# Fitting a nanobody to a DUF7674 family protein

The surface this nanobody covers is made of helices and their adjoining loops in the C-terminal half of its target, a DUF7674 family protein from Burkholderiales.

Target sequence: MMEEVHTIFLNNLTRIQAIHQAKVAAVQYWGDDIPLTVLFAELGRAIVSEFEKFSHEERAYVFDVVEQGMNSSDAVLSTAVATGLLEAISAKISKDPNLDRKLDSQLGTVSKKYLNDWSNWHTSK

Starting nanobody: QVQLVESGGGLVQAGGSLRLSCAASGYTFSILFMGWFRQAPGKEREGVAAMLSGSGSTLYADSVKGRFTISRDKGKNTVYLQMDSLKPEDTATYYCAAYVFVSRNDIEFQWGQGTQVTVSS

Modelled complex:
Amino acid sequence: MMEEVHTIFLNNLTRIQAIHQAKVAAVQYWGDDIPLTVLFAELGRAIVSEFEKFSHEERAYVFDVVEQGMNSSDAVLSTAVATGLLEAISAKISKDPNLDRKLDSQLGTVSKKYLNDWSNWHTSK
Amino acid sequence: QVQLVESGGGLVQAGGSLRLSCAASGYTFSILFMGWFRQAPGKEREGVAAMLSGSGSTLYADSVKGRFTISRDKGKNTVYLQMDSLKPEDTATYYCAAYVFVSRNDIEFQWGQGTQVTVSS
């Protein structure tokens, strides 16, 4: 059902226990057939909710894994990271400027470009 | 690369309606979102409406909220812009755009050729 590259990405991200718990809860609620974009949105929300509890090393690890997903040659994975996980992060931090600044400093290059372009879509050239 | 083909422009009286269509094809990498931009003579191009490919979440320029609706065909790479209650200030060339990976690490907008919308008073 799920491609091996998707499974590797999820396993890497869920090494962080709070994110693992969010995956388990999402699968319990939606079932094993949960769409990838929906699952990744739940993980993005969990990353924001638990961000302040992450160590410095955990924050760096999480956002490095996210950046690896954005840079994946697998189109399904990169789309789900962008339009599920990162969009959910953006929506959740839009109401918290301090958290926004902290998360922005952790984003990789492609992740940051996506969020900036989505936020500023109306003036894109 | 991505090919974007717009249709549906034309001349309409103020208060009227038009529906624009944009079909995307030929892309190698994922399209992250699609949308509509417009440019009036002597002005900069501005975003009108956008829709995320995955979730279908939408954004609208404040000037068109409640009047314009972006939508897409189920299972197809075609997006639409329903434009109701048109005003003379809506007169512009309307461009379909897709936000896509152009290479593994590079994301850019790709643009259609544009379709003219003219709203007469």

Every structure and outcome here is computed, not measured, with effects inferred by comparing predicted interfaces. Numbering runs sequentially along each chain, without an antibody scheme, and residues belong to the binder unless marked as the target's. Each trial edits the incumbent, the best design so far, and is judged against it.

## The CDR3 and CDR2 loops

Problem: What do lysine in place of Phe101 and leucine in place of Arg104, both in CDR3, do to the starting design?

Solution: Predicted affinity rises sharply, and this becomes the incumbent. The starting design cannot be placed reliably on the target. Now Lys101 hydrogen-bonds to the backbone of target Met70 and Ser72, and Leu104 rests against target Ser73. Either edit, or both, could be responsible.

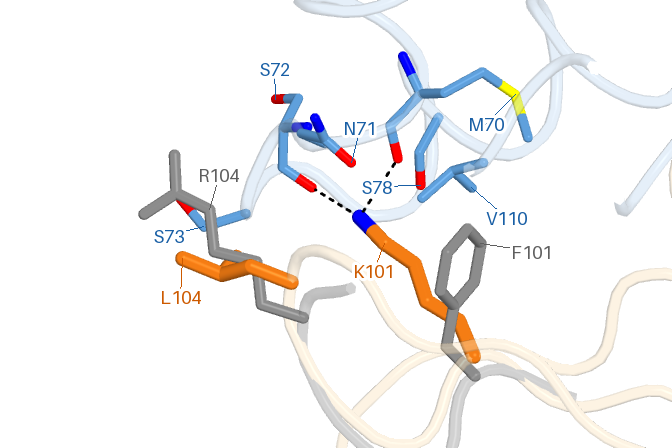
Lysine in place of Phe101 and leucine in place of Arg104 near target Met70 to Ser73, with old side chains gray, new ones orange and target residues blue. Throughout, dashed lines are the polar contacts of just the one model drawn; the text follows the consensus of the predictions, so the two can differ.

Problem: What follows from arginine in place of Leu52 and tyrosine in place of Leu59 in CDR2, with phenylalanine in place of Lys101?

Solution: The trio is predicted to be very harmful and is dropped. Arg52 gains a salt bridge to target Glu87, and Tyr59 reaches target His122. However, Phe101 trades lysine's hydrogen bonds for contact with target Ser78, and Ile107 leaves target Lys113 and Tyr114.

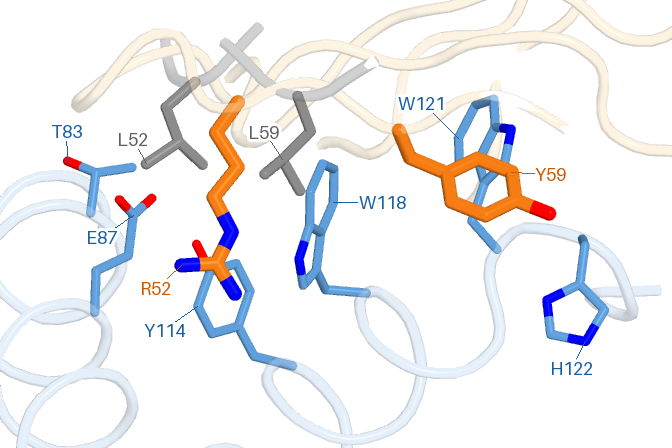
Arginine in place of Leu52 and tyrosine in place of Leu59, with target Glu87, Trp118, Trp121 and His122.

Problem: What about only arginine in place of Leu52 and tyrosine in place of Leu59?

Solution: Predicted affinity falls, and the incumbent stays. The salt bridge forms again, but Tyr59 leaves target Trp118 and bonds to the backbone of target His122, which loses its bond to framework Gly47. The milder fall suggests that removing Lys101 adds to the damage in the previous trial.

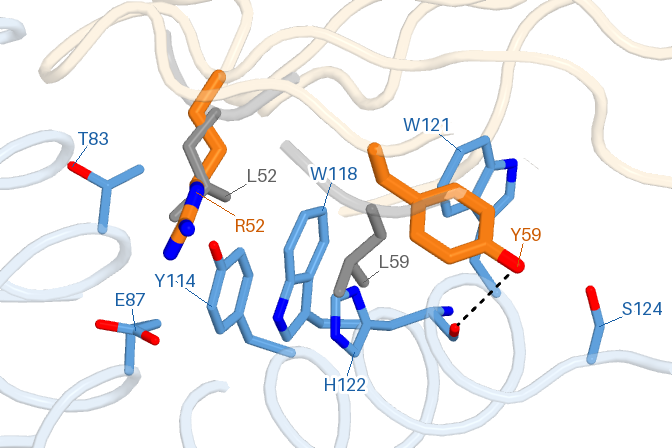
Arginine in place of Leu52 and tyrosine in place of Leu59, with target Thr83, Glu87, Trp121 and His122.

Problem: How do alanine in place of Leu52, tyrosine in place of Gly54 in CDR2 and serine in place of Leu104 fare?

Solution: They are predicted to destabilize the complex and are discarded. Ala52 no longer reaches target Glu87, Ser104 gives up target Ser73, and Leu32 loses target Ala82. Tyr54 meets target Thr79, apparently too little to offset the lost packing.

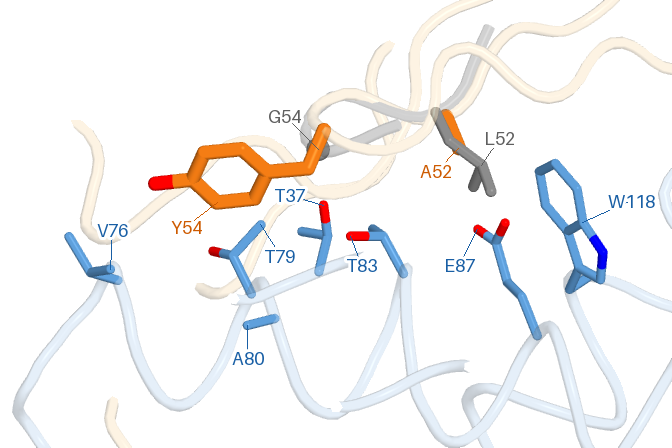
Alanine in place of Leu52 and tyrosine in place of Gly54, with target Thr79, Thr83, Glu87 and Trp118.

## Across the three binding loops

Problem: What comes of glycine in place of Ser30 in CDR1, arginine in place of Leu52 and leucine in place of Ile107 in CDR3?

Solution: The set is predicted to be helpful and is carried forward. Arg52 pairs with the negatively charged target Glu87 and now also hydrogen-bonds to target Tyr114. Ser55 and Ser57 bond to the same glutamate, while Leu107 keeps isoleucine's partners and Gly30 only grazes the surface. The richer polar network may explain the gain, though no edit is isolated.

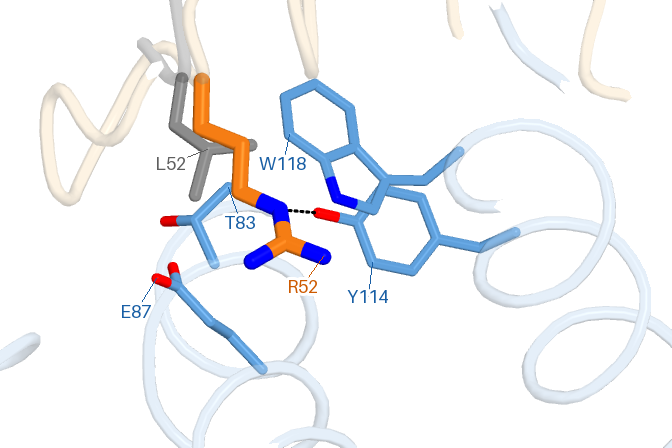
Arginine in place of Leu52, with target Thr83, Glu87, Tyr114 and Trp118.

Problem: What happens with leucine in place of Phe33 in CDR1, tyrosine in place of Ala50 in CDR2 and aspartate in place of Phe109 in CDR3?

Solution: Predicted affinity falls steeply, and the edits are dropped. No reliable binding arrangement emerges. In the incumbent, Phe33 and Ala50 both lie against target Trp118, and Phe109 against target Lys125. Removing one ring beside that tryptophan while crowding in another may spoil the fit.

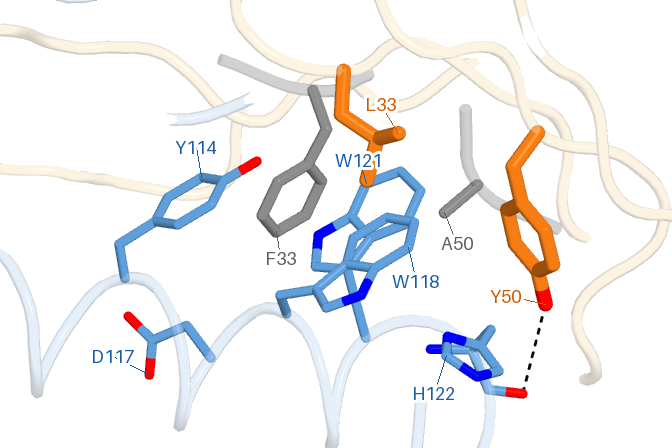
Tyrosine in place of Ala50 and leucine in place of Phe33, with target Tyr114, Trp118 and Trp121.

Problem: What is the effect of tyrosine in place of Leu59, phenylalanine in place of Lys101 and arginine in place of Leu104?

Solution: They are predicted to stabilize the complex, giving a new incumbent. Phe101 settles against target Met70 and Ser78, Arg104 bonds to the backbone of target Asn71, and Tyr59 retains target Trp118 and Trp121. Gly30's backbone gains a bond to target Thr79, although Arg52's salt bridge and Ser57's bond disappear. Phe101 and Tyr59 both appeared in losing sets, so context seems to matter: perhaps Arg104 takes over lysine's job of holding the target backbone.

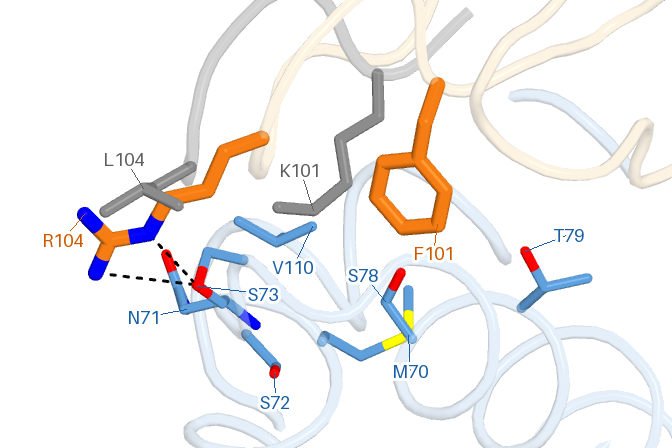
Phenylalanine in place of Lys101 and arginine in place of Leu104, with target Met70 to Ser73 and Ser78.

## Around the target's aromatic patch

Problem: How does CDR3 respond to lysine in place of Tyr99 and tyrosine in place of Leu107?

Solution: The pair is predicted to be very harmful and is not kept. The binder's position becomes uncertain. Tyr99 had touched target Tyr114 and hydrogen-bonded to target Asp117, while Leu107 lay against target Val110, Lys113 and Tyr114. Lysine could pair with aspartate in principle, but it lacks the flat ring, and Tyr107 may be too bulky.

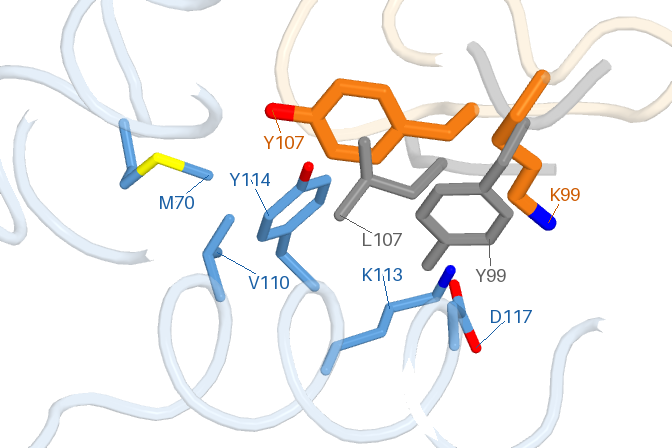
Tyrosine in place of Leu107 and lysine in place of Tyr99, with target Val110, Lys113, Tyr114 and Asp117.

Problem: What do valine in place of Phe33 and leucine in place of Phe109 change?

Solution: Predicted affinity falls a long way, so the incumbent stands. Val33 keeps target Trp121 but loses target Trp118, and Leu109 moves from target Ser124 to target Trp121. The binder shifts, gaining framework contacts while CDR1 loses its hold on target Ala75, Thr79 and Ala82. Smaller hydrophobic side chains seem unable to stand in for this pair of rings.

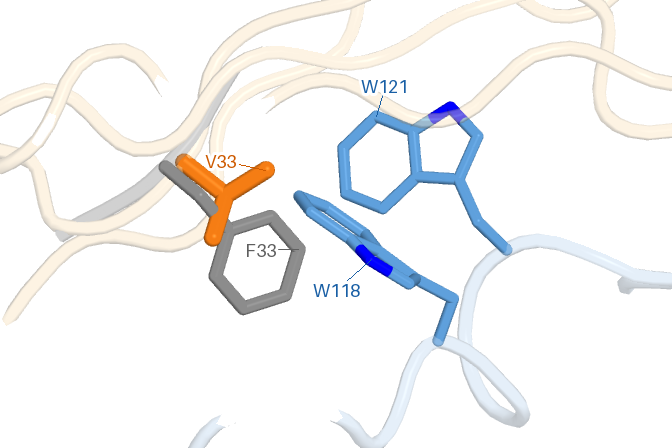
Valine in place of Phe33 beside target Trp118 and Trp121, with the old binder laid onto the new pose.

Problem: What results from tryptophan in place of Phe33, with valine in place of Tyr99 and glutamate in place of Asn105 in CDR3?

Solution: They are predicted to destabilize the complex severely and are discarded. No dependable structure remains to inspect. Valine cannot make Tyr99's bond to target Asp117, glutamate may disturb Asn105's bond to target Asn71, and tryptophan may overfill Phe33's space.

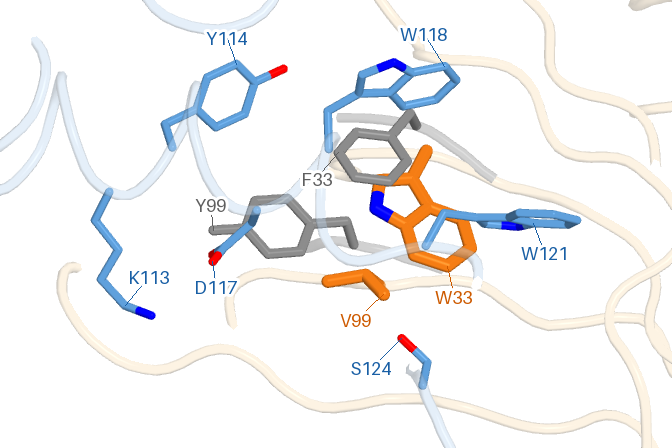
Tryptophan in place of Phe33 and valine in place of Tyr99, with target Tyr114, Asp117, Trp118 and Trp121.

## CDR1 and its neighbours

Problem: How do isoleucine in place of Thr28 in CDR1 and asparagine in place of Tyr59 compare?

Solution: They are predicted to be harmless but bring no clear gain, so the incumbent remains. Thr28 only brushes target Ala75, and Ile28 finds no lasting partner. Asn59 still touches target Trp118 and Trp121, suggesting that position 59 can do without a ring.

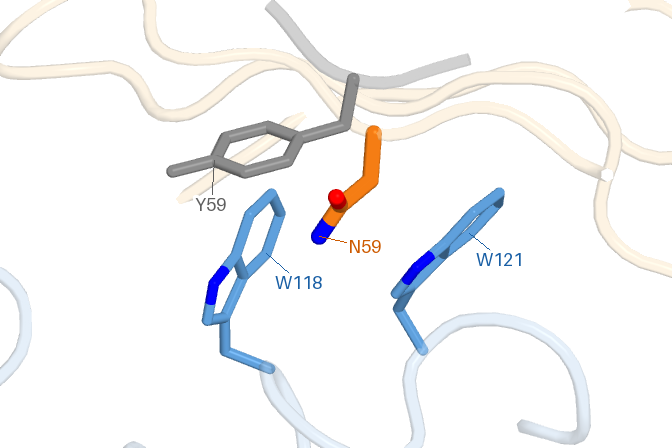
Asparagine in place of Tyr59, with target Trp118 and Trp121.

Problem: What about leucine in place of Phe29 in CDR1, alanine in place of Ser55 in CDR2 and leucine in place of Phe109?

Solution: Predicted affinity falls sharply, and none is kept. Ala55 lacks a hydroxyl and loses serine's bonds to target Glu87. Leu29 leaves target Ala75, and its backbone replaces Gly30's as the partner of target Thr79. Arg52 also loses its bond to target Ser90, while Leu109 still meets target Ser124.

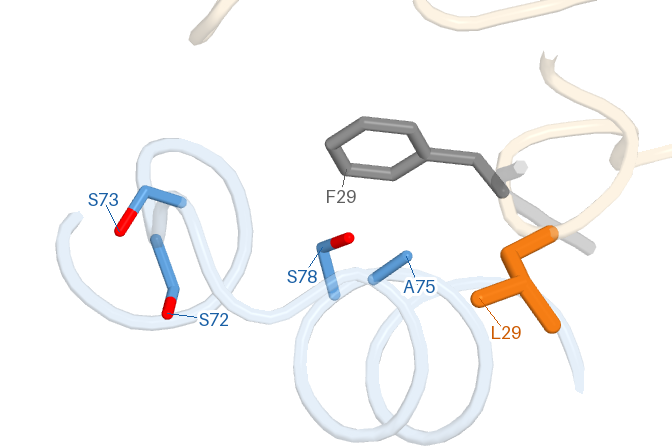
Leucine in place of Phe29, with target Ser72, Ser73, Ala75 and Ser78.

Problem: What do serine in place of Thr28 and leucine in place of Phe29 do together?

Solution: This pair is predicted to be very harmful and is dropped. Again Leu29 gives up target Ala75 and takes over Gly30's bond to target Thr79. Since position 28 hardly engages the target, the missing ring is the likelier cause, perhaps because it sets the loop's shape.

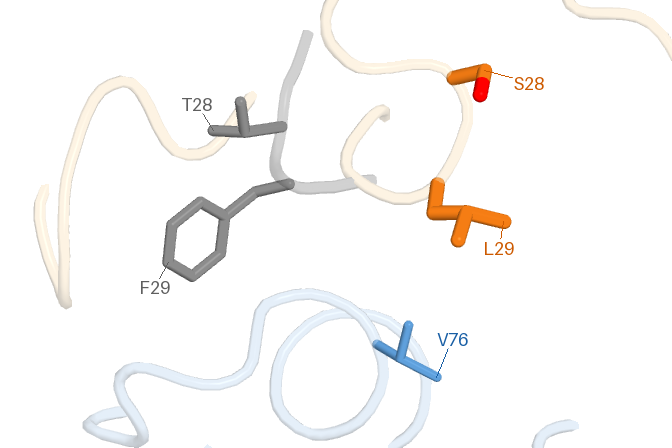
Leucine in place of Phe29 and serine in place of Thr28 near target Val76, with the old binder laid onto the new pose.

Problem: Where do glycine in place of Phe33, phenylalanine in place of Tyr59 and threonine in place of Tyr99 lead?

Solution: They are predicted to destabilize the complex greatly, leaving the incumbent in place. The binder has no trustworthy placement. As position 59 tolerates asparagine, the probable cause is stripping away the rings of Phe33 and Tyr99, which cover target Tyr114, Trp118 and Trp121.

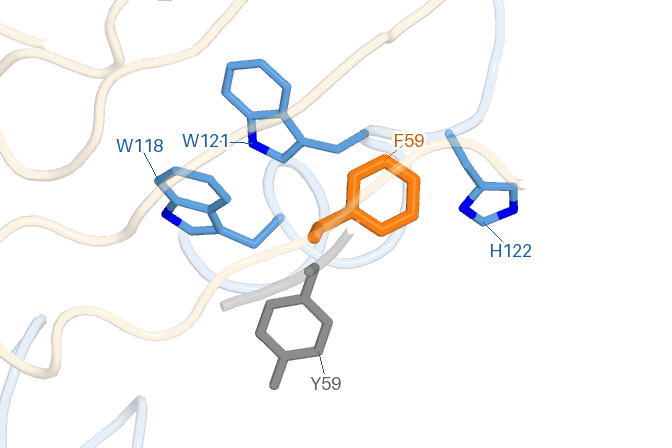
Phenylalanine in place of Tyr59, with target Trp118, Trp121 and His122.

Problem: What happens with alanine in place of Thr28 and asparagine in place of Phe33?

Solution: Predicted affinity falls heavily, and the edits are discarded. Ala28 has no stable contact, and the small, polar Asn33 keeps target Trp118 but loses target Trp121. Arg52 regains its salt bridge, yet the backbone bonds of Gly30 and Gly47 vanish, suggesting that Phe33 helps seat the whole binder.

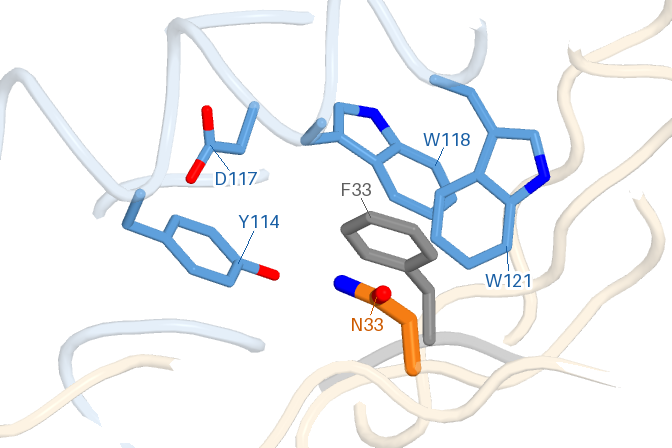
Asparagine in place of Phe33, with target Tyr114, Asp117, Trp118 and Trp121.

## The whole interface

The best design overall comes from the seventh trial: QVQLVESGGGLVQAGGSLRLSCAASGYTFGILFMGWFRQAPGKEREGVAAMRSGSGSTYYADSVKGRFTISRDKGKNTVYLQMDSLKPEDTATYYCAAYVFVSRNDLEFQWGQGTQVTVSS

Its predicted affinity is far above the start's, and its interface is modelled with confidence. It carries glycine in place of Ser30, arginine in place of Leu52, tyrosine in place of Leu59 and leucine in place of Ile107. Positions 101 and 104 are back to their starting residues.

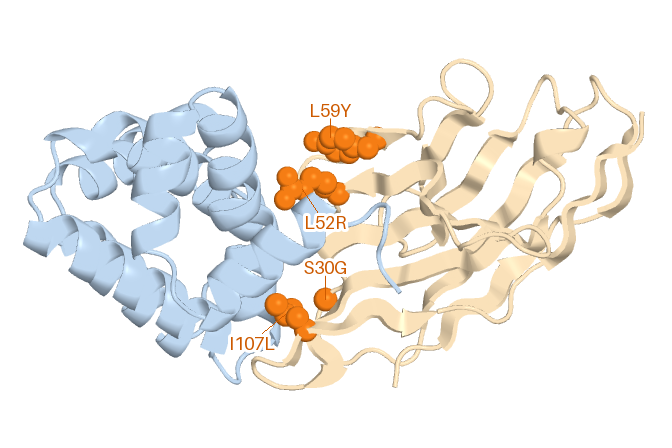
The final complex, with the target pale blue, the binder pale orange and side chains that differ from the start as orange spheres.

The predictions favor a binder that covers the target's aromatic patch: Phe33 and a small Ala50 against target Trp118 and Trp121, Tyr99 spanning target Tyr114 and Asp117, and an aliphatic residue at 107. Around target Glu87 they favor the polar Arg52 and Ser55, although a salt bridge alone does not ensure a gain. Phe29 with Gly30 suits target Ala75 and Thr79, and a hydrogen-bond donor at 101 or 104 suits the backbone around target Asn71. Positions 28 and 59 appear more forgiving.

The predictions argue against replacing Phe29, Phe33, Tyr99 or Phe109. Every trial that does so lowers predicted affinity greatly, though each also includes other edits.